# A minibinder for a DUF3558 domain-containing protein

The target is a DUF3558 domain-containing protein.

Target sequence: MAGKRRIGAVLLALAACSSPGVPPSPWPADAVRDLLESDPAARTALLGTTGGPVYCGVDVLGGSADGRYAYVWADCGTFVRRDGVVEPGTGVSAPVRIDTTERTVELPGDGAAYAVGVRRLFPPELVDRLFQQDVTVDRTQAELLDRAVADLGGG

Starting binder sequence: DPPIQGHIQWLIPMLQVLAESSSPEDRKRFRRVLKELEELLEEFKNQDPEAHEEFVRQIEKLIAKEEEN

Structure prediction before any mutation:
């Protein structure tokens, strides 16, 4: 119960805000989503080689002071139709740094590389937040599945 | 392939969405997602045992929720 509440949340939707002490992102969530879904290099960085549409939900966390970087939590995935049912395929949920000048994306690796990566890519003001497991009411995966079902036709 | 931790973090909320649904399609999706999570957790177990333990705890809660559904 404590610390990990995902159900019964009191208030869902406040406008996305940057964390205290972190400047606002230079890009809105929709612009980041469009990049992550459409850019081949971004898609490869997030998911590796993929052959179908990528669907992303983006939560903006902030930006760098010089306006170069956007910091987000991204939920991106593919879906496949199997036996008439659209099912989740490859996906990733992770903090992501967008270099808006170079149009590139980076995310932390696995295990020890995850923690090192979070500290390397993100300003200190976000790092503690990124390691904490905050309770959110998150319908992102449901929304992405709905989009995929509409596009791919099926269960 | 995405980093394994990020993939697990993607599938757990997906499993939650599916656990909350009673449709026959979502029950099929739940079973397949759970099978994939179990395989990923076995691969991840030695990379970060503390994170692994927390992921297992979250998944067990979702299995119980789906069984009540």

All structures here, and all verdicts on whether binding rises, falls or holds, are computed rather than measured.

## Helix contacts and the N-terminal loop

Is there any binding penalty from V17L in the binder? Yes, a penalty is predicted. Val17, in helix 1, rests against target Ala142, and leucine touches both Ala142 and Gln141. The added contact brings no benefit, perhaps because the longer side chain fits poorly there. The starting design remains the parent, the design on which the next mutant is built.

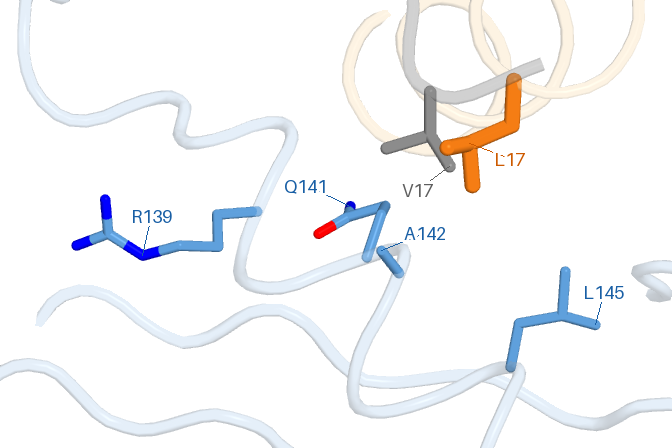
V17L beside target Gln141 and Ala142, with the old side chain in gray, the new one in orange and target residues in blue. Throughout, dashed lines are the polar contacts of just the one model drawn; the discussion ignores those that don't recur across predictions.

Does R29H affect how the binder binds the target? It doesn't appear to in the prediction. Arg29, in helix 2, lies against target Val85 and hydrogen bonds to the backbone of Val86 and Gly155. Histidine keeps the Val85 contact and hydrogen bonds to target Glu87 instead, which may be an even trade. The parent keeps arginine.

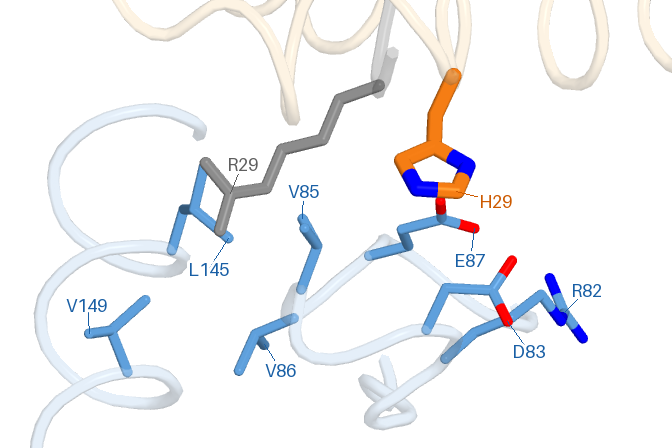
R29H with target Val85, Val86 and Glu87.

Is binding increased, decreased or unchanged by P3N? It is computed to be unchanged. Pro3, in the binder's N-terminal loop, touches target Leu107, whereas asparagine meets Asp110 and hydrogen bonds to the Pro108 backbone. Binder Pro2 meanwhile loses its contacts with target Leu47, Thr90 and Val92, possibly cancelling the polar gain. The substitution is not kept.

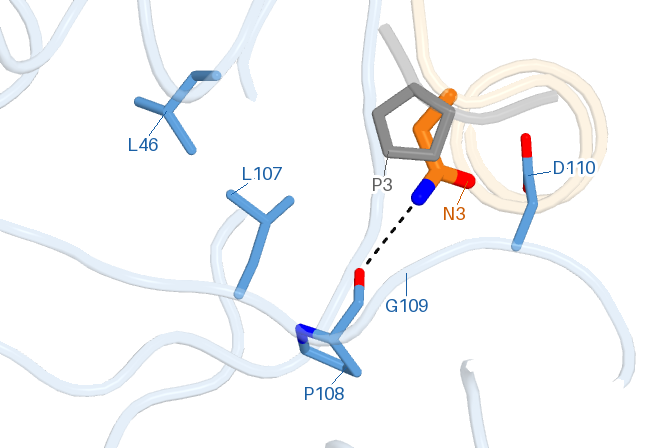
P3N with target Leu107, Pro108 and Asp110.

Consider P2M. Does it raise, lower or preserve binding? It lowers predicted binding, so Pro2 stays. The proline ring nestles against target Leu47, Thr90 and Val92, but methionine reaches only Thr90, and binder Pro3 slips off target Leu107. A compact, rigid ring may hold the loop on this largely nonpolar patch better than a flexible chain does.

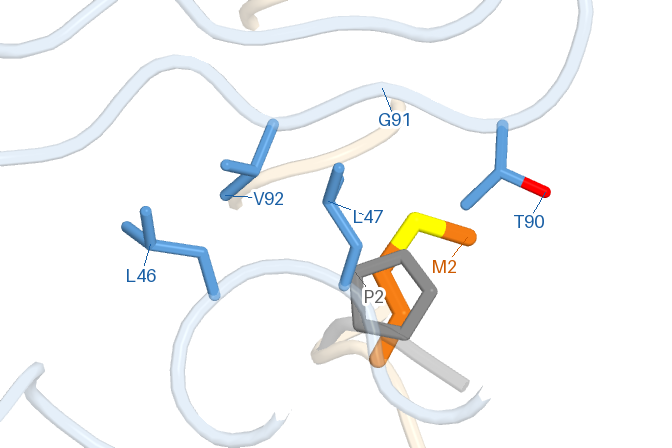
P2M with target Leu47, Thr90 and Val92.

## The center of the interface and its surroundings

Should W10S be considered a gain-of-binding mutant? No, it is predicted to lose a great deal, and it is discarded. Trp10, in helix 1, spreads across target Asp75, Cys76, Gly77, Phe79, Gly91, Val92, Gln141 and Leu144. With serine, the binder can no longer be placed reliably on the target. The broad indole ring probably acts as an anchor, filling space that a small polar side chain leaves empty.

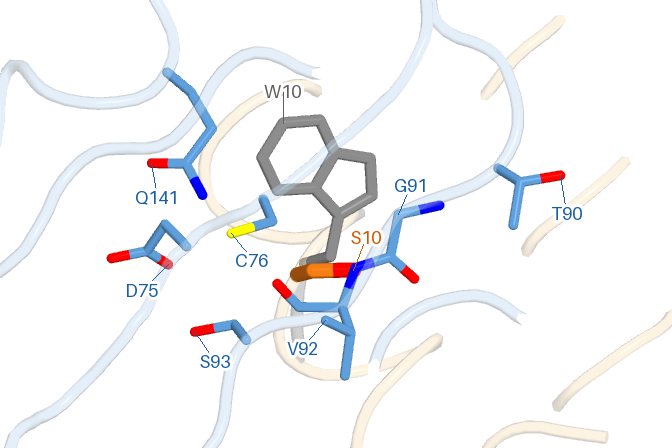
W10S laid onto the parent's pose, with target Asp75, Cys76, Gly91, Val92 and Gln141.

Does V33T bring about stronger binding than the parent's? No, modelled binding is about the same. Val33, in helix 2, touches target Pro88. Threonine, similar in shape but more polar, makes no lasting contact, and binder Pro2 loses target Thr90. These contacts seem to contribute little, and the parent retains valine.

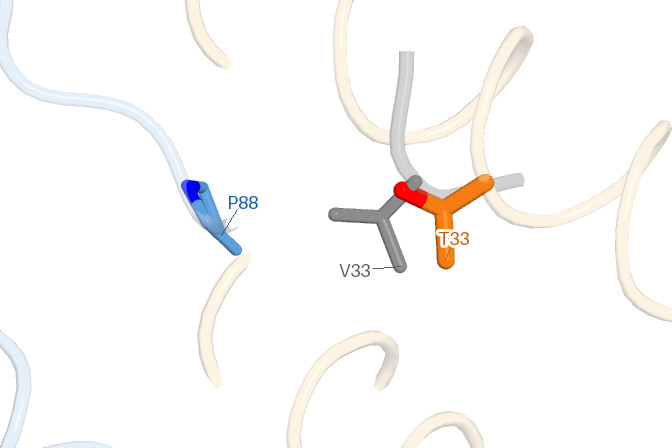
V33T with target Pro88.

Does E54A carry any binding penalty? None is predicted, and no bonus either. Neither glutamate nor alanine at this helix 3 position holds a contact with the target, which fits the neutral result. Binder Gln16 picks up a contact with target Val137 to no evident effect, and the mutant is set aside.

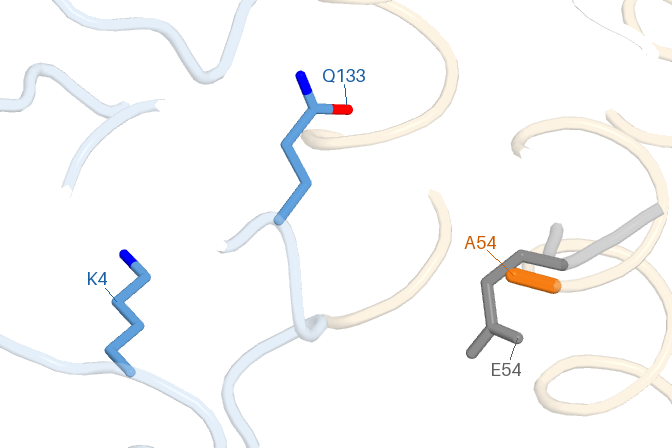
E54A with target Lys4 and Gln133.

Does E25R alter the binder's hold on the target? The computation suggests not. Glu25, in helix 2, touches target Gly155, while arginine leans on Val85. Binder His7 also loses its contacts with target Thr90 and Gly91. Either charge seems acceptable at position 25, and the starting design is still the parent.

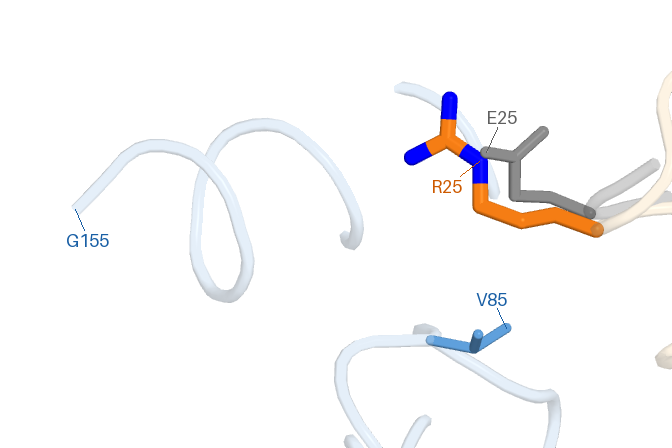
E25R with target Val85 and Gly155.

## The start of helix 1 and the face of helix 2

Do D1Q and Q9R together leave binding increased, decreased or unchanged? Predicted binding is increased, and this mutant becomes the parent. Binder residue 1 only grazes target Leu47 and Gly48, before and after. In helix 1, Gln9 touches target Ser93 and hydrogen bonds to its backbone, whereas Arg9 lies against Trp73 and Tyr114 and hydrogen bonds to the tyrosine.

Elsewhere, binder Gln5 gains a hydrogen bond to the target's Gly111 backbone, while binder His7 loses its bond to Gly91. Arginine's flat, charged tip suits aromatic rings, so Q9R is a plausible contributor, but neither substitution is tested alone.

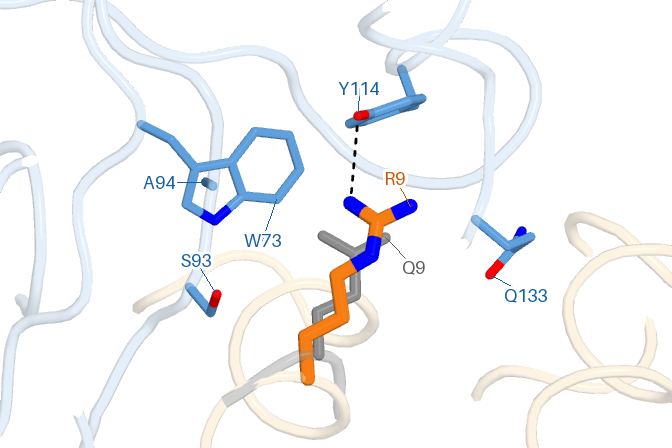
Q9R with target Trp73, Ser93 and Tyr114.

Consider Q5F. Is binding raised, lowered or preserved? It is lowered in the model, so Gln5 stays. At this helix 1 position, both residues touch target Tyr114 and hydrogen bond through their own backbone to Asp110. Phenylalanine, however, loses glutamine's bond to the target's Gly111 backbone, and the contacts of binder Pro3 shift. The site seems to prefer a side chain that can donate a hydrogen bond.

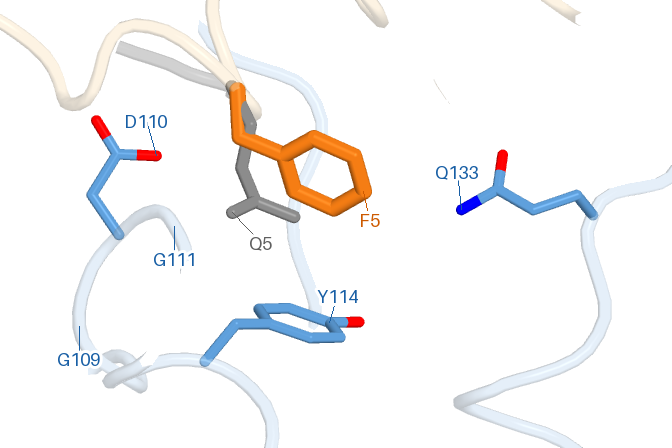
Q5F with target Asp110, Gly111 and Tyr114.

Does R29Y with F44S count as a gain-of-binding mutant? No, a large loss is predicted, and neither substitution is kept. Both lie in helix 2, where the parent's Arg29 rests on target Val85 and Glu87 and its Phe44 merely brushes Asp110 and Gly111. The mutant has no dependable bound arrangement. Tyrosine may be too bulky, or losing phenylalanine may loosen the binder's fold, but the pair cannot separate these possibilities.

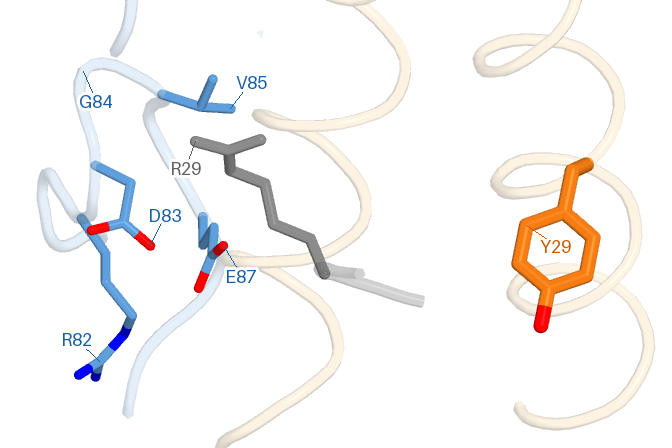
R29Y laid onto the parent's pose, with target Arg82, Val85 and Glu87.

Do Q5D and G6R produce stronger binding than the parent's? No, computed binding weakens, and both are dropped. Asp5 gives up glutamine's contacts and puts a negative charge near target Asp110. Arg6, next along helix 1, retains glycine's backbone hydrogen bond with target Ser93, adds contacts with Val92, Ala94 and Leu107, and bonds to the Pro108 backbone. Binder Ile4 loses its backbone bond to target Asp110. Repulsion and lost bonds may outweigh the gains, though arginine could also be crowding the site.

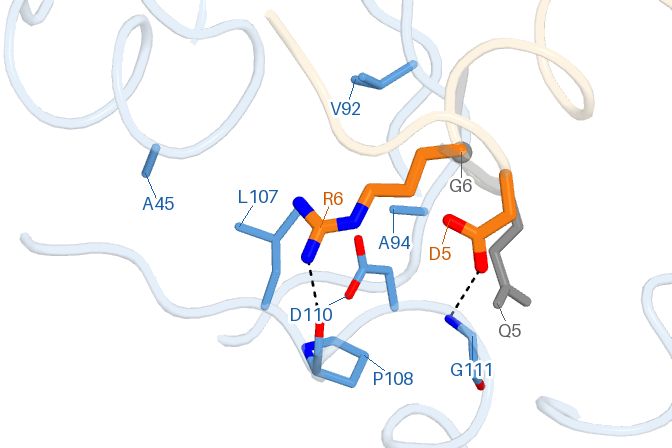
Q5D and G6R with target Val92, Ala94, Leu107, Pro108 and Asp110.

Is there a binding cost to R29W? Yes, a heavy one is predicted, so Arg29 stays. Arginine lies along target Val85 and Glu87, but with tryptophan no convincing complex emerges. Histidine is tolerated here in the starting design, while the tyrosine-containing mutant fares badly, which suggests that the trouble is a large ring rather than the loss of arginine itself.

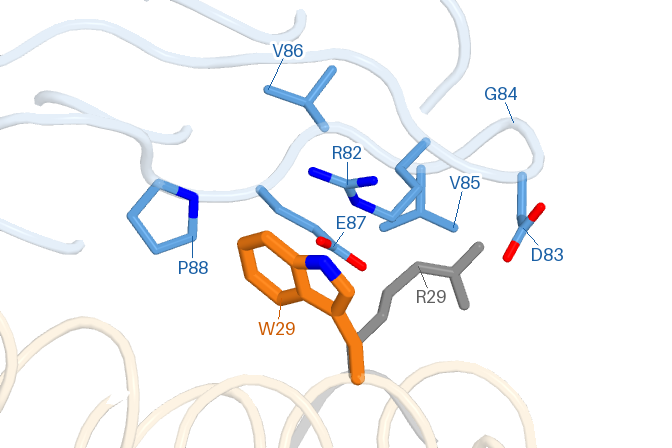
R29W laid onto the parent's pose, with target Val85, Val86 and Glu87.

## Helix 3 and the middle of helix 1

Does A51L affect how the binder binds? It seems to: predicted binding improves, and this mutant becomes the parent. Ala51, in helix 3, has no persistent target contact, and leucine only skims target Gln133. Nearby, though, binder Phe55 now meets target Val135 and binder Gln58 hydrogen bonds to that residue's backbone, while binder Arg9 leaves target Tyr114. The larger side chain may act indirectly, adjusting how helix 3 sits.

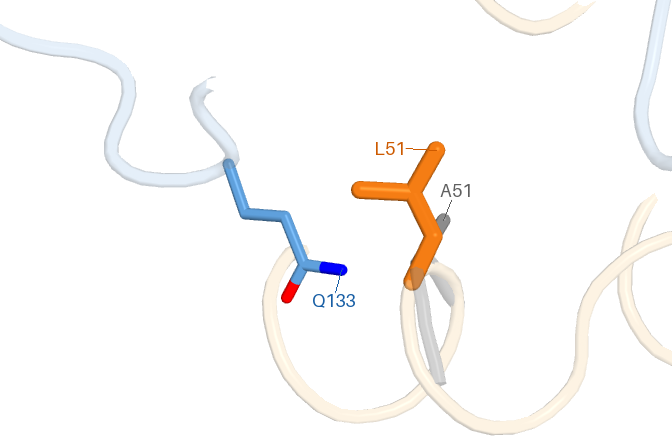
A51L with target Gln133.

Is the effect of P13K best classed as increased, decreased or unchanged binding? It is predicted to be increased, and the substitution joins the parent. Pro13, in helix 1, touches target Val135 and Gln141. Lysine keeps the Gln141 contact, forms a salt bridge with target Asp75 and hydrogen bonds to Ser93. Binder His7 regains its bond to target Gly91, although binder Phe55 loses Val135. Pairing charges beside the tryptophan anchor probably helps, and removing a proline may also steady the helix.

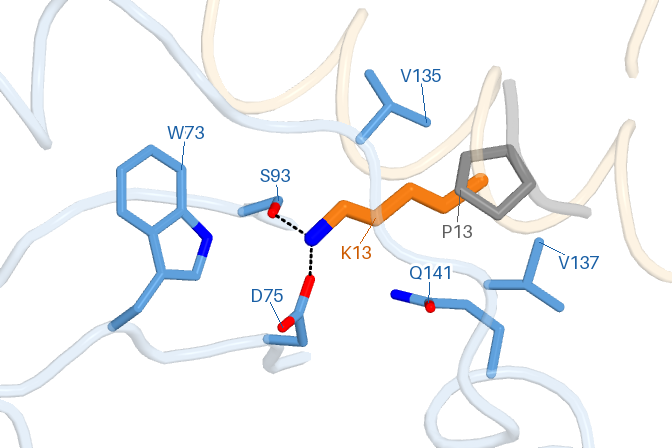
P13K with target Asp75, Ser93 and Gln141.

Consider H52Q. Does it raise, lower or preserve binding? It lowers modelled binding sharply, so His52 stays. Neither residue at this helix 3 position is in stable contact with the target. Elsewhere, binder Pro2 trades target Thr90 and Val92 for Gly48, binder Pro3 loses Gly109, and binder Arg9 gains contacts with Trp73 and Ser93. These shifts do not readily explain so large a drop.

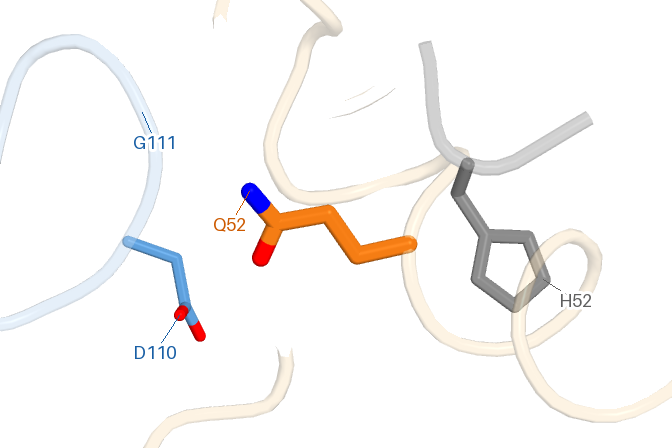
H52Q with the parent laid onto the mutant's pose, alongside target Asp110 and Gly111.

## What this target wants from a binder

The best design carries D1Q, Q9R, P13K and A51L. It is predicted to bind far better than the starting design, and its interface is modelled with confidence.

Final binder sequence: QPPIQGHIRWLIKMLQVLAESSSPEDRKRFRRVLKELEELLEEFKNQDPELHEEFVRQIEKLIAKEEEN

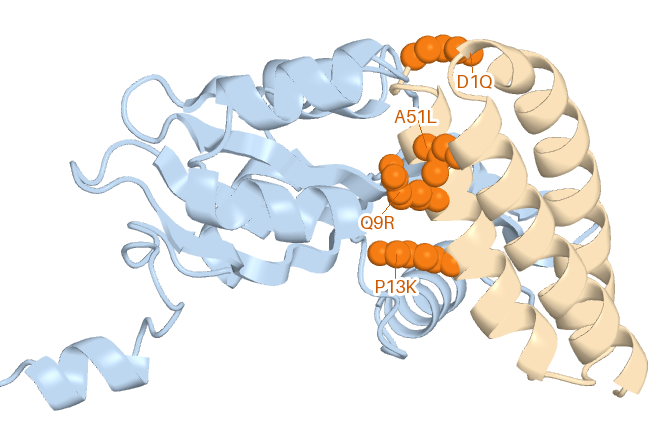
The whole final complex, with the target in pale blue, the binder in pale orange and side chains that differ from the start as orange spheres.

The predictions favor an interface built on binder helix 1, with a large aromatic anchor at Trp10 and a positive Lys13 paired with target Asp75. Binder Met14 covers target Phe79 and Pro88, and compact Val17 is preferred to leucine. Near the binder's N-terminus, they favor rigid Pro2 on the nonpolar patch and a neutral hydrogen bond donor at Gln5, with backbone bonds from residues 4 to 6 to target Asp110 and Ser93. Binder Arg9 is favored together with Gln1, although it ends up touching only target Gln133.

In helix 2, arginine or histidine suits position 29, and positions 25 and 33 tolerate the substitutions tried. In helix 3, Leu51 and His52 are favored despite having little or no direct contact.

The predictions argue against shrinking binder Trp10 to serine, placing a large ring at 29, or putting methionine at 2, phenylalanine at 5 or glutamine at 52. A negative charge facing target Asp110 also looks unfavorable, though that evidence comes from a double mutant.